# A nanobody interface with a DUF4325 protein

The target is a DUF4325 domain-containing protein from the Parcubacteria group. The site is a largely helical surface bordered by loops.

Target sequence: MGKTFIFNKERRGFYERMFRGINFLNFMIIELKKFGLTLTSRDDGREALAAFKPSLNNVSEHETIEIHFSGVNTFSPSWGDEFITPLFQIFGERLILVDMNNLSVQATINLLERIHKIKFNVA

Starting nanobody sequence: QVQLQESGGGLVQPGGSLRLSCSASGSFSLLESMGWYRQALGKQRELVANIIGGILEKYIDSVKGRFTISRDNAKNMVYLQMNSLKPEDTAVYFCNAEEFIGASRYETKDYWGQGTQVTVSS

Predicted complex (target, then binder):
Amino acid sequence: MGKTFIFNKERRGFYERMFRGINFLNFMIIELKKFGLTLTSRDDGREALAAFKPSLNNVSEHETIEIHFSGVNTFSPSWGDEFITPLFQIFGERLILVDMNNLSVQATINLLERIHKIKFNVA
Amino acid sequence: QVQLQESGGGLVQPGGSLRLSCSASGSFSLLESMGWYRQALGKQRELVANIIGGILEKYIDSVKGRFTISRDNAKNMVYLQMNSLKPEDTAVYFCNAEEFIGASRYETKDYWGQGTQVTVSS
Repeated sequence: MGKTFIFNKERRGFYERMFRGINFLNFMIIELKKFGLTLTSRDDGREALAAFKPSLNNVSEHETIEIHFSGVNTFSPSWGDEFITPLFQIFGERLILVDMNNLSVQATINLLERIHKIKFNVA
Repeated sequence: QVQLQESGGGLVQPGGSLRLSCSASGSFSLLESMGWYRQALGKQRELVANIIGGILEKYIDSVKGRFTISRDNAKNMVYLQMNSLKPEDTAVYFCNAEEFIGASRYETKDYWGQGTQVTVSS
């Protein structure tokens, strides 16, 4: 059974074809490794989100955000809950998780889905 | 289901302050946002302030600079600090929350408190 974001790349192409020459091509990409390779402190996660607040104030309802996990060695529920969960509350289906090969990333995202009873969009 | 409980309303003189509080309880998934609406006598309910993700605040123009919304995500509490109150702020204030519904969908459902009266008069 298909999910809301069955074809993430096709969904982007679909919107582009629907709104030819219009303003929905804006993307925000966050590479989590820029905050460190071991992302475990709740306070650090909160501080990381606060650093992005100015960018979030200017985000249109059509912008998509991608969170890239490449290079992250350890990712804890505490850090994730302070950073990823608020982004889901803001972007909803427009939040896309990318490069989730790391097992601690997978375990943390699965836990957050269970705790909050939500489903993240994974590319 | 979300149950919302407001407190903090009352009678105050022009220029005064009140702080409204609202708690969310019950069995529910992640709340997308919490906020405050108001309904003055004879008028439609209007948004006053909303907070999304505990960080993005939104206000109607008539309250900007006077009202501050904040949220305690750990306690599922939302607050509205109301300063420099004017007679035109007199209304019943309702707490609102939006819950994400459906495991594979991003739809939301609105919940409302019973309302708390704020009266600003000399």

Residues are numbered sequentially along each chain, without an antibody numbering scheme. All structures and binding effects here are computed, and only experiments could confirm them.

At the start, the binder's CDR1 places L30 against target T85, F88, Q89, H116 and I118. In CDR2, I52, I55 and L56 cover target L49, K53, L56 and I90, while in CDR3, F100 and Y106 meet target F88, Q89 and E93. Each round is built on and compared with the current lead, the best design so far.

## CDR1 and CDR3 around target F88 and Q89

Round 1 pairs L31→F with F100→L and is predicted to be harmful. In the lead, the L31 backbone hydrogen-bonds to target Q89, and F100 lies against F88 and Q89. The variant has no reliable placement, and the effects of its two mutations cannot be separated.

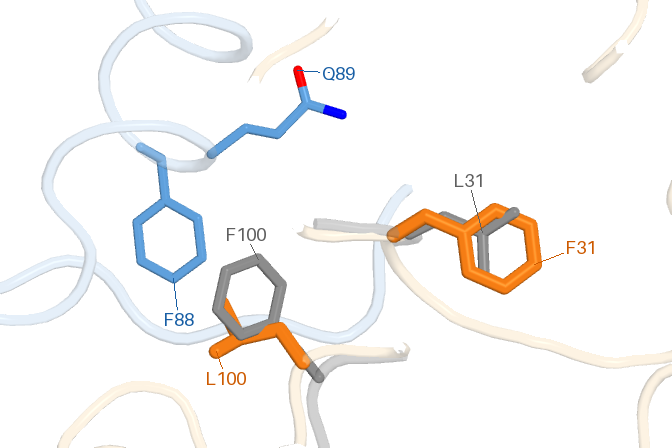
L31→F and F100→L beside target F88 and Q89, with old side chains gray, new ones orange and target residues blue. These views use one predicted model apiece and draw its polar contacts as dashes; only those that persist from model to model count as bonds in the text.

Round 2 tries R105→G, which is predicted to be very harmful. R105 has no consistent target contact, yet without it the binder's position becomes uncertain. The contacts do not explain this.

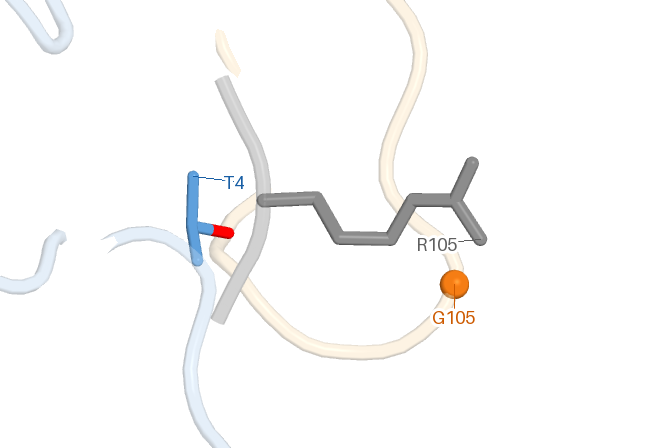
R105→G, shown with target T4.

For L30→T, in round 3, the predicted effect is severely harmful. The leucine fills the patch around target F88 and makes a backbone hydrogen bond with H116, whereas the variant finds no dependable pose. Threonine is probably too short and polar to replace that packing.

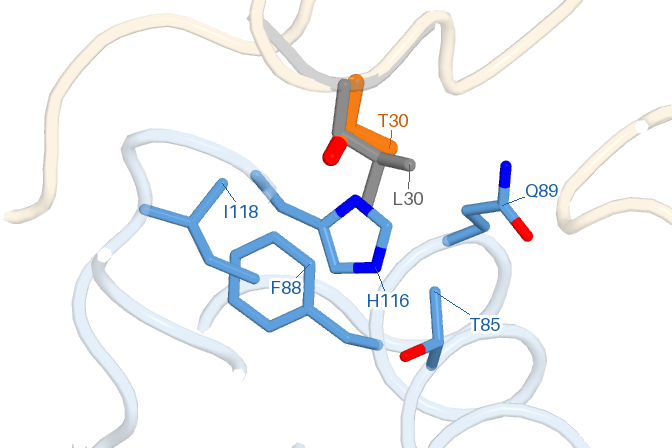
L30→T among target T85, F88, Q89, H116 and I118.

Round 4 makes D110→N, predicted to be harmless but no improvement. Neither side chain steadily touches the target, so this charge seems to matter little. The lead keeps D110.

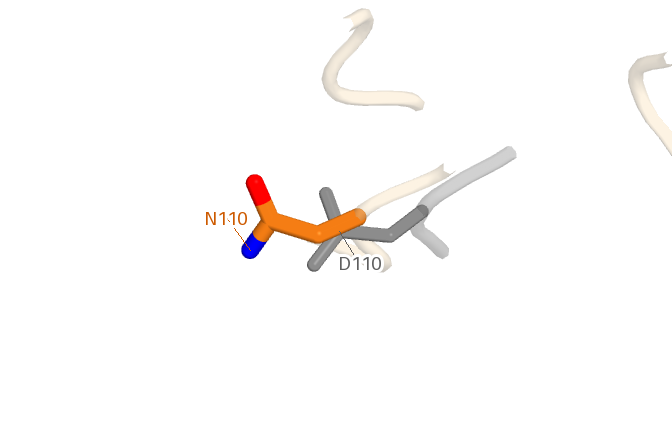
D110→N, with no target residue close enough to draw.

Round 5 introduces S29→Y and L31→Y, a pair predicted to be very harmful. S29 originally rests on target K117 and the L31 backbone bonds to Q89, but the variant cannot be placed with confidence. Two large rings may be more than CDR1 can accommodate.

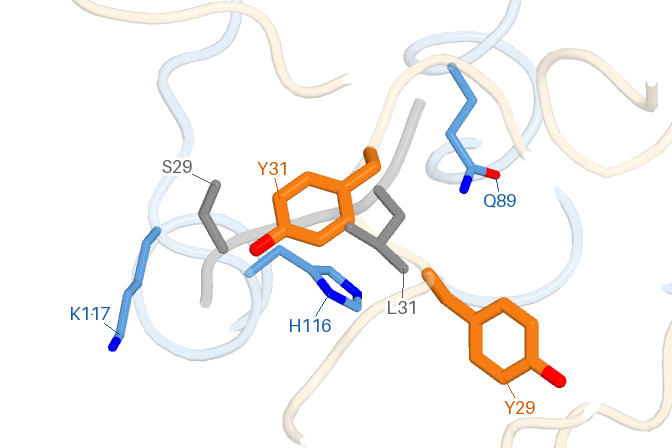
S29→Y and L31→Y near target Q89, H116 and K117.

## CDR3 along the target loops

Round 6 combines S29→G, F100→I and Y106→T, which together are predicted to be helpful and give the new lead. G29 lets go of target K117, I100 keeps contact with F88 but not Q89, and T106 only grazes E93. Binder L30 also loses its H116 hydrogen bond and I118 packing.

Against these losses, binder A103 gains a backbone-to-backbone hydrogen bond with target K119. Smaller side chains may let CDR3 settle against that loop, though no single mutation can be credited.

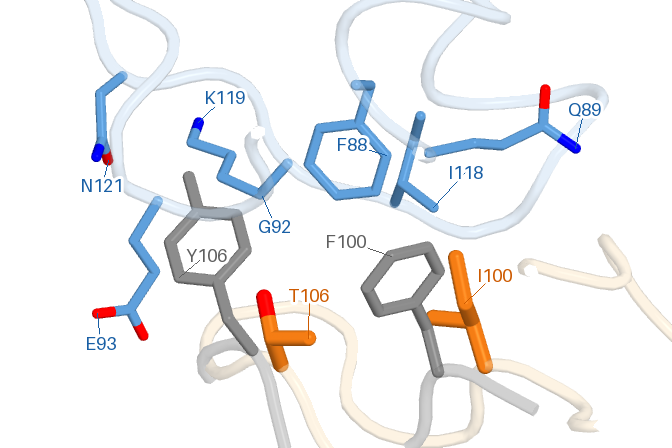
F100→I and Y106→T with target residues including F88, Q89, E93 and K119.

In round 7, A103→V with T106→I is predicted to be strongly harmful. The lead's K119 backbone bond and light E93 contact give way to an uncertain pose. A branched valine might hinder the close approach of the backbones, but I106 could also contribute.

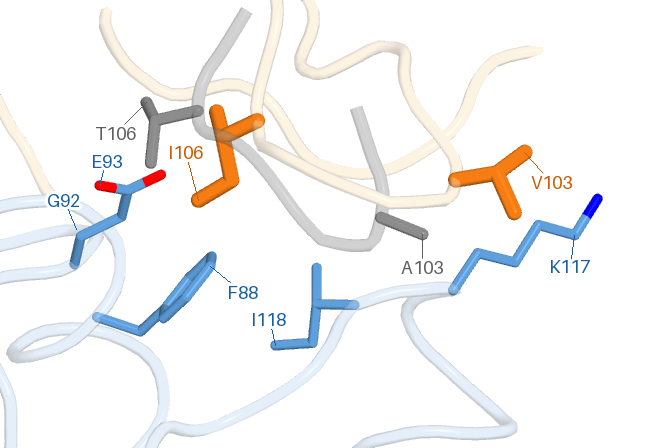
A103→V and T106→I near target F88, G92, E93, K117 and I118.

## CDR2 on the helices, with CDR3 alongside

Round 8 brings G53→Q, predicted to be very harmful. Glycine sits at the edge of contact with target P86, Q89 and I90, and no convincing pose emerges with glutamine. The gap probably cannot take so long a side chain.

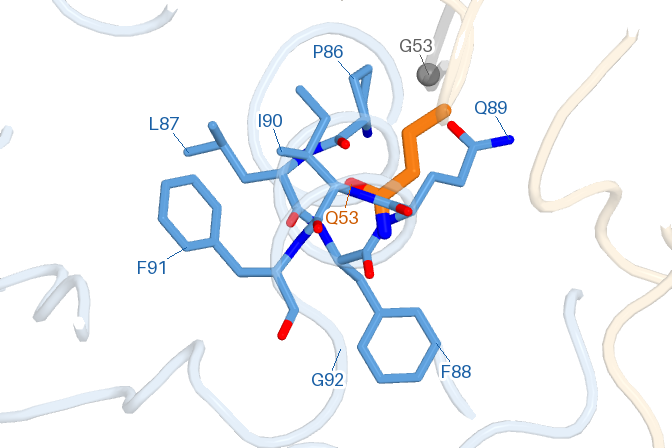
G53→Q beside the target stretch from P86 to G92.

Round 9 changes E57→Y, A103→W and T106→Q, and the set is predicted to be severely harmful. In the lead, E57 forms a salt bridge with target K53, A103 bonds to K119 and T106 brushes E93. The variant's placement is unresolved, and either the lost charge or the added bulk could be responsible.

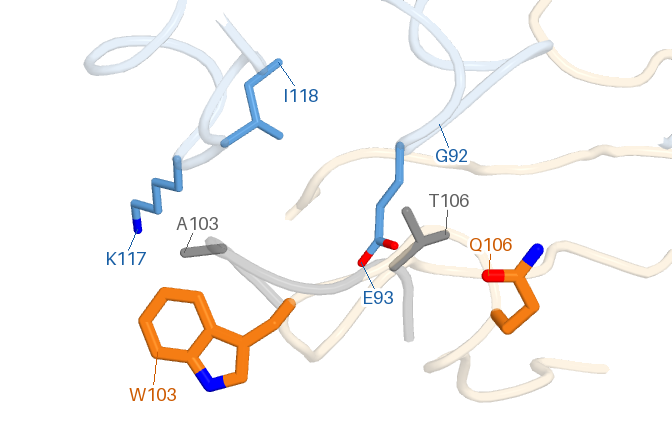
A103→W and T106→Q near target G92, E93, K117 and I118.

Round 10 applies R105→G to the current lead, where it is predicted to be helpful and is carried forward. Arginine has no steady partner, while glycine lightly touches target F88 and G92. Its flexibility may suit CDR3 as remodelled in round 6. Set beside round 2, this shows that a mutation's predicted effect can reverse with the surrounding sequence.

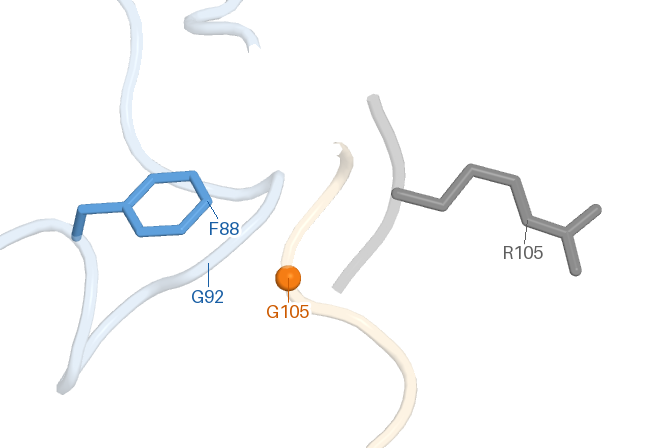
R105→G beside target F88 and G92.

I52→W, in round 11, is predicted to be harmful. Isoleucine packs against target I90, but tryptophan hardly reaches it and the binder shifts. The larger ring appears to displace a well-fitted aliphatic contact.

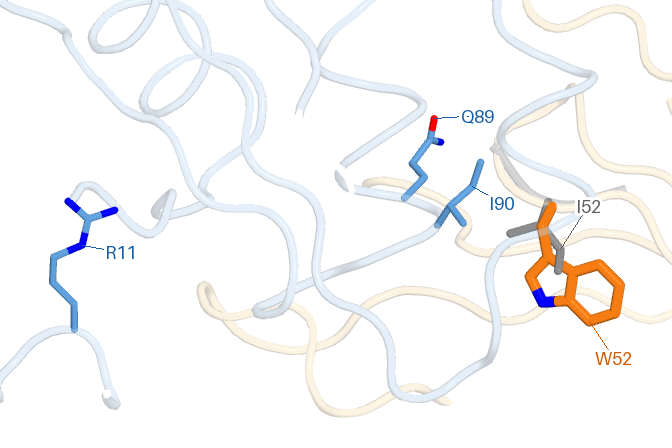
I52→W with target R11, Q89 and I90.

Round 12 groups N96→L, I100→R and S104→P, with a predicted effect that is harmful. Position 96 still has no steady contact, R100 stays on target F88, and P104 presses more closely than serine on F88, G92 and E93.

The binder shifts, gaining contacts from L30 to target F88 and from E32 to Q89, plus a backbone bond from G102 to K117. However, A103 loses target I118 and K119, and T106 loses its E93 packing. The new contacts seem not to repay those lost.

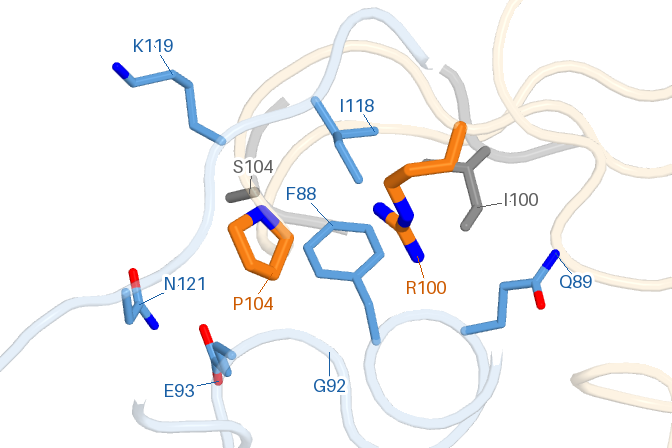
I100→R and S104→P with target residues including F88, G92 and E93.

In round 13, L31→F, I52→V and L56→R are together predicted to be very harmful. The lead's L31 bonds to target Q89, I52 touches I90, and binder L56 lies on target L56, N57 and I90. No trustworthy pose remains. Trimming one side chain and charging another may spoil the hydrophobic patch, and L31→F is also suspect after round 1.

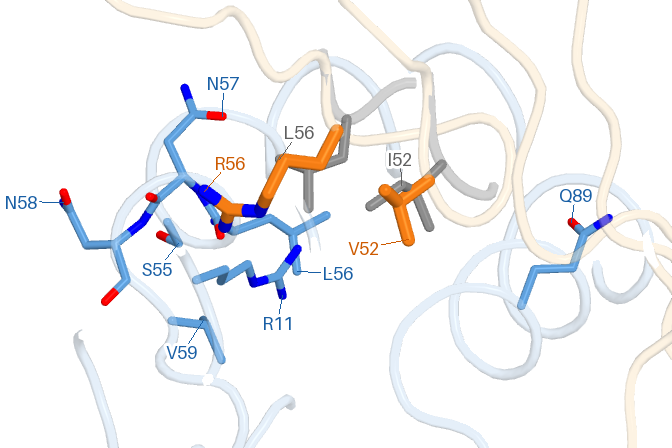
I52→V and L56→R with target residues including L56, N57 and Q89.

## The surface from target Q89 to E93

Round 14 introduces E32→R and S104→R, which are predicted to be helpful as a pair and enter the lead. Where E32 only skims target Q89, R32 packs against it and hydrogen-bonds to its backbone. R104 replaces serine's faint contacts with a backbone-to-backbone bond to target E93 and a hydrogen bond to N121. Arginine's reach and hydrogen-bond donors plausibly suit these polar groups, although neither mutation is tested alone.

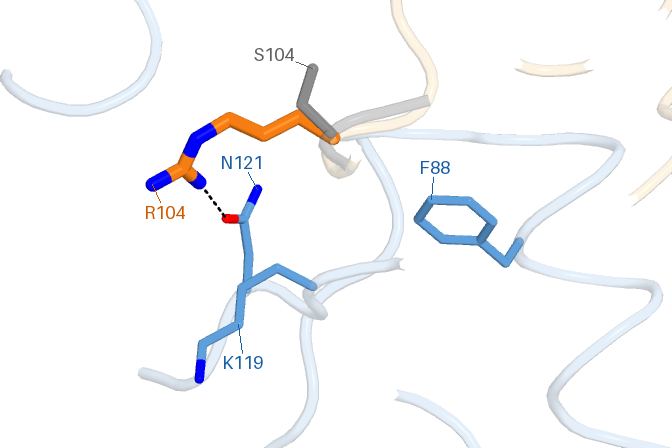
S104→R near target F88, K119 and N121.

Round 15 tests G53→A, predicted to be harmless, with no clear gain. The methyl group turns marginal contact into packing on target P86, Q89 and I90, and binder A103 gains packing on K119. There seems to be room for alanine, unlike glutamine, but the lead retains glycine.

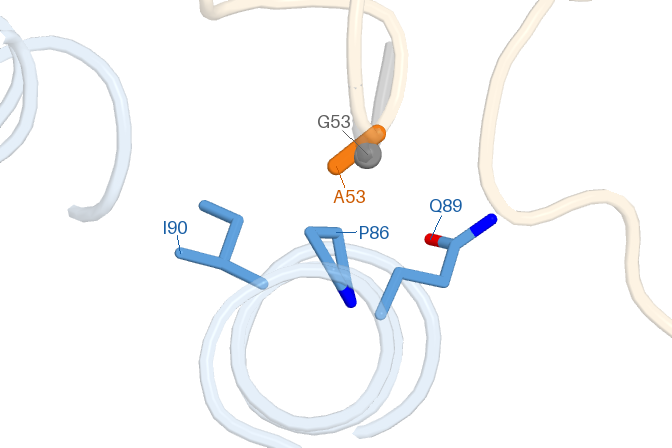
G53→A beside target P86, Q89 and I90.

With L56→M and G105→S, round 16 is predicted to be neutral and leaves the lead unchanged. Methionine covers target L56 and I90 as leucine does. S105 grazes F88 and E93 instead of F88 and G92. Binder A103 and T106 lose their packing on I118 and E93, respectively, at no evident net cost.

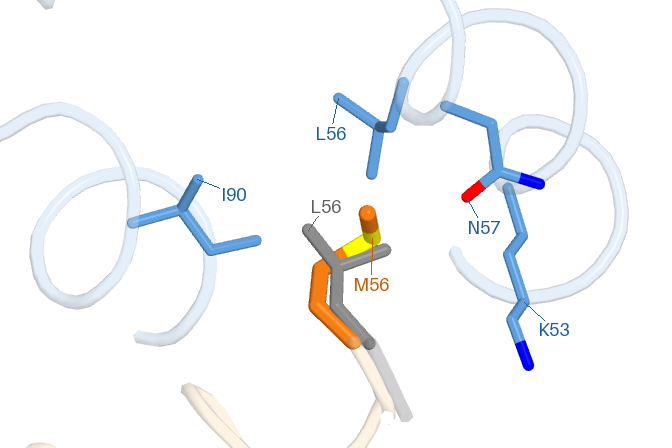
Binder L56→M with target K53, L56, N57 and I90.

Round 17 makes T106→R, which is predicted to be harmless but no better, so it is not kept. Arginine maintains the packing on target E93 and adds a salt bridge, while R104 gains a hydrogen bond to the K119 backbone. The cost of desolvating and ordering the charged groups may offset these gains.

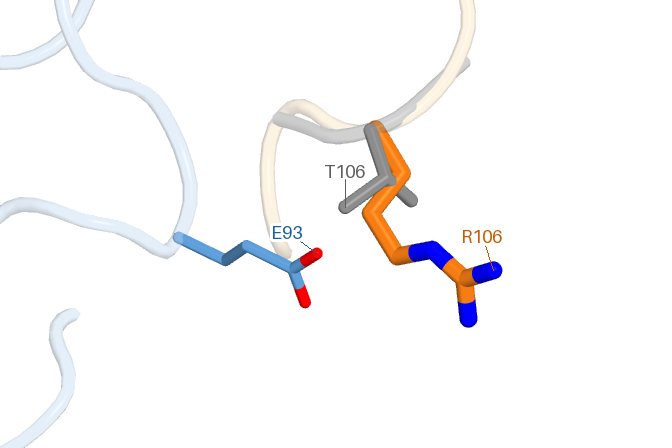
T106→R beside target E93.

## The whole interface

The best design is the round 14 lead, carrying S29→G, E32→R, F100→I, S104→R, R105→G and Y106→T. It is predicted to be far better than the start, and its interface is modelled with confidence.

Final sequence: QVQLQESGGGLVQPGGSLRLSCSASGSFGLLRSMGWYRQALGKQRELVANIIGGILEKYIDSVKGRFTISRDNAKNMVYLQMNSLKPEDTAVYFCNAEEIIGARGTETKDYWGQGTQVTVSS

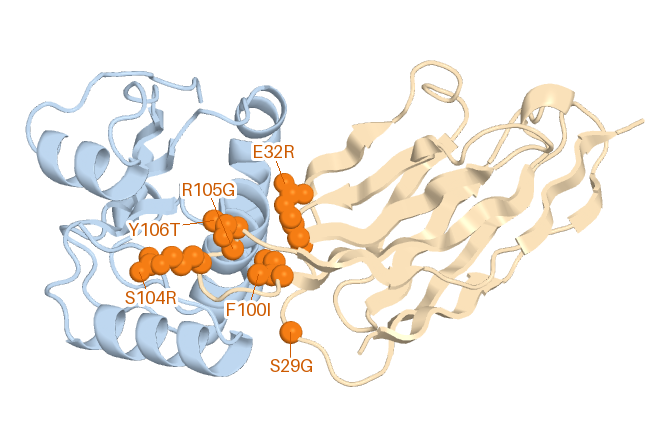
The final complex, with the target pale blue, the binder pale orange and side chains that differ from the start as orange spheres.

The predictions favor a core of medium-sized aliphatic side chains: binder L30 on target T85, Q89 and H116, I52 on I90, I55 on L49 and K53, and I100 on F88 and Q89. Either leucine or methionine at binder position 56 covers target L56 and I90. Polar contacts surround this core, with L31 and R32 bonding to target Q89, E57 pairing with K53, A103 bonding to the K119 backbone, and R104 engaging E93 and N121.

They also favor small residues at close approaches: glycine or alanine at binder position 53, alanine at 103, and glycine at 105 once the round 6 mutations are present. Position 106 accepts threonine or arginine. The clearest things to avoid are a short polar residue at 30, a large ring at 52 and a long side chain at 53. Aromatics at 31, arginine at 56 and bulk at 103 also look unfavorable, though they are tried only alongside other mutations.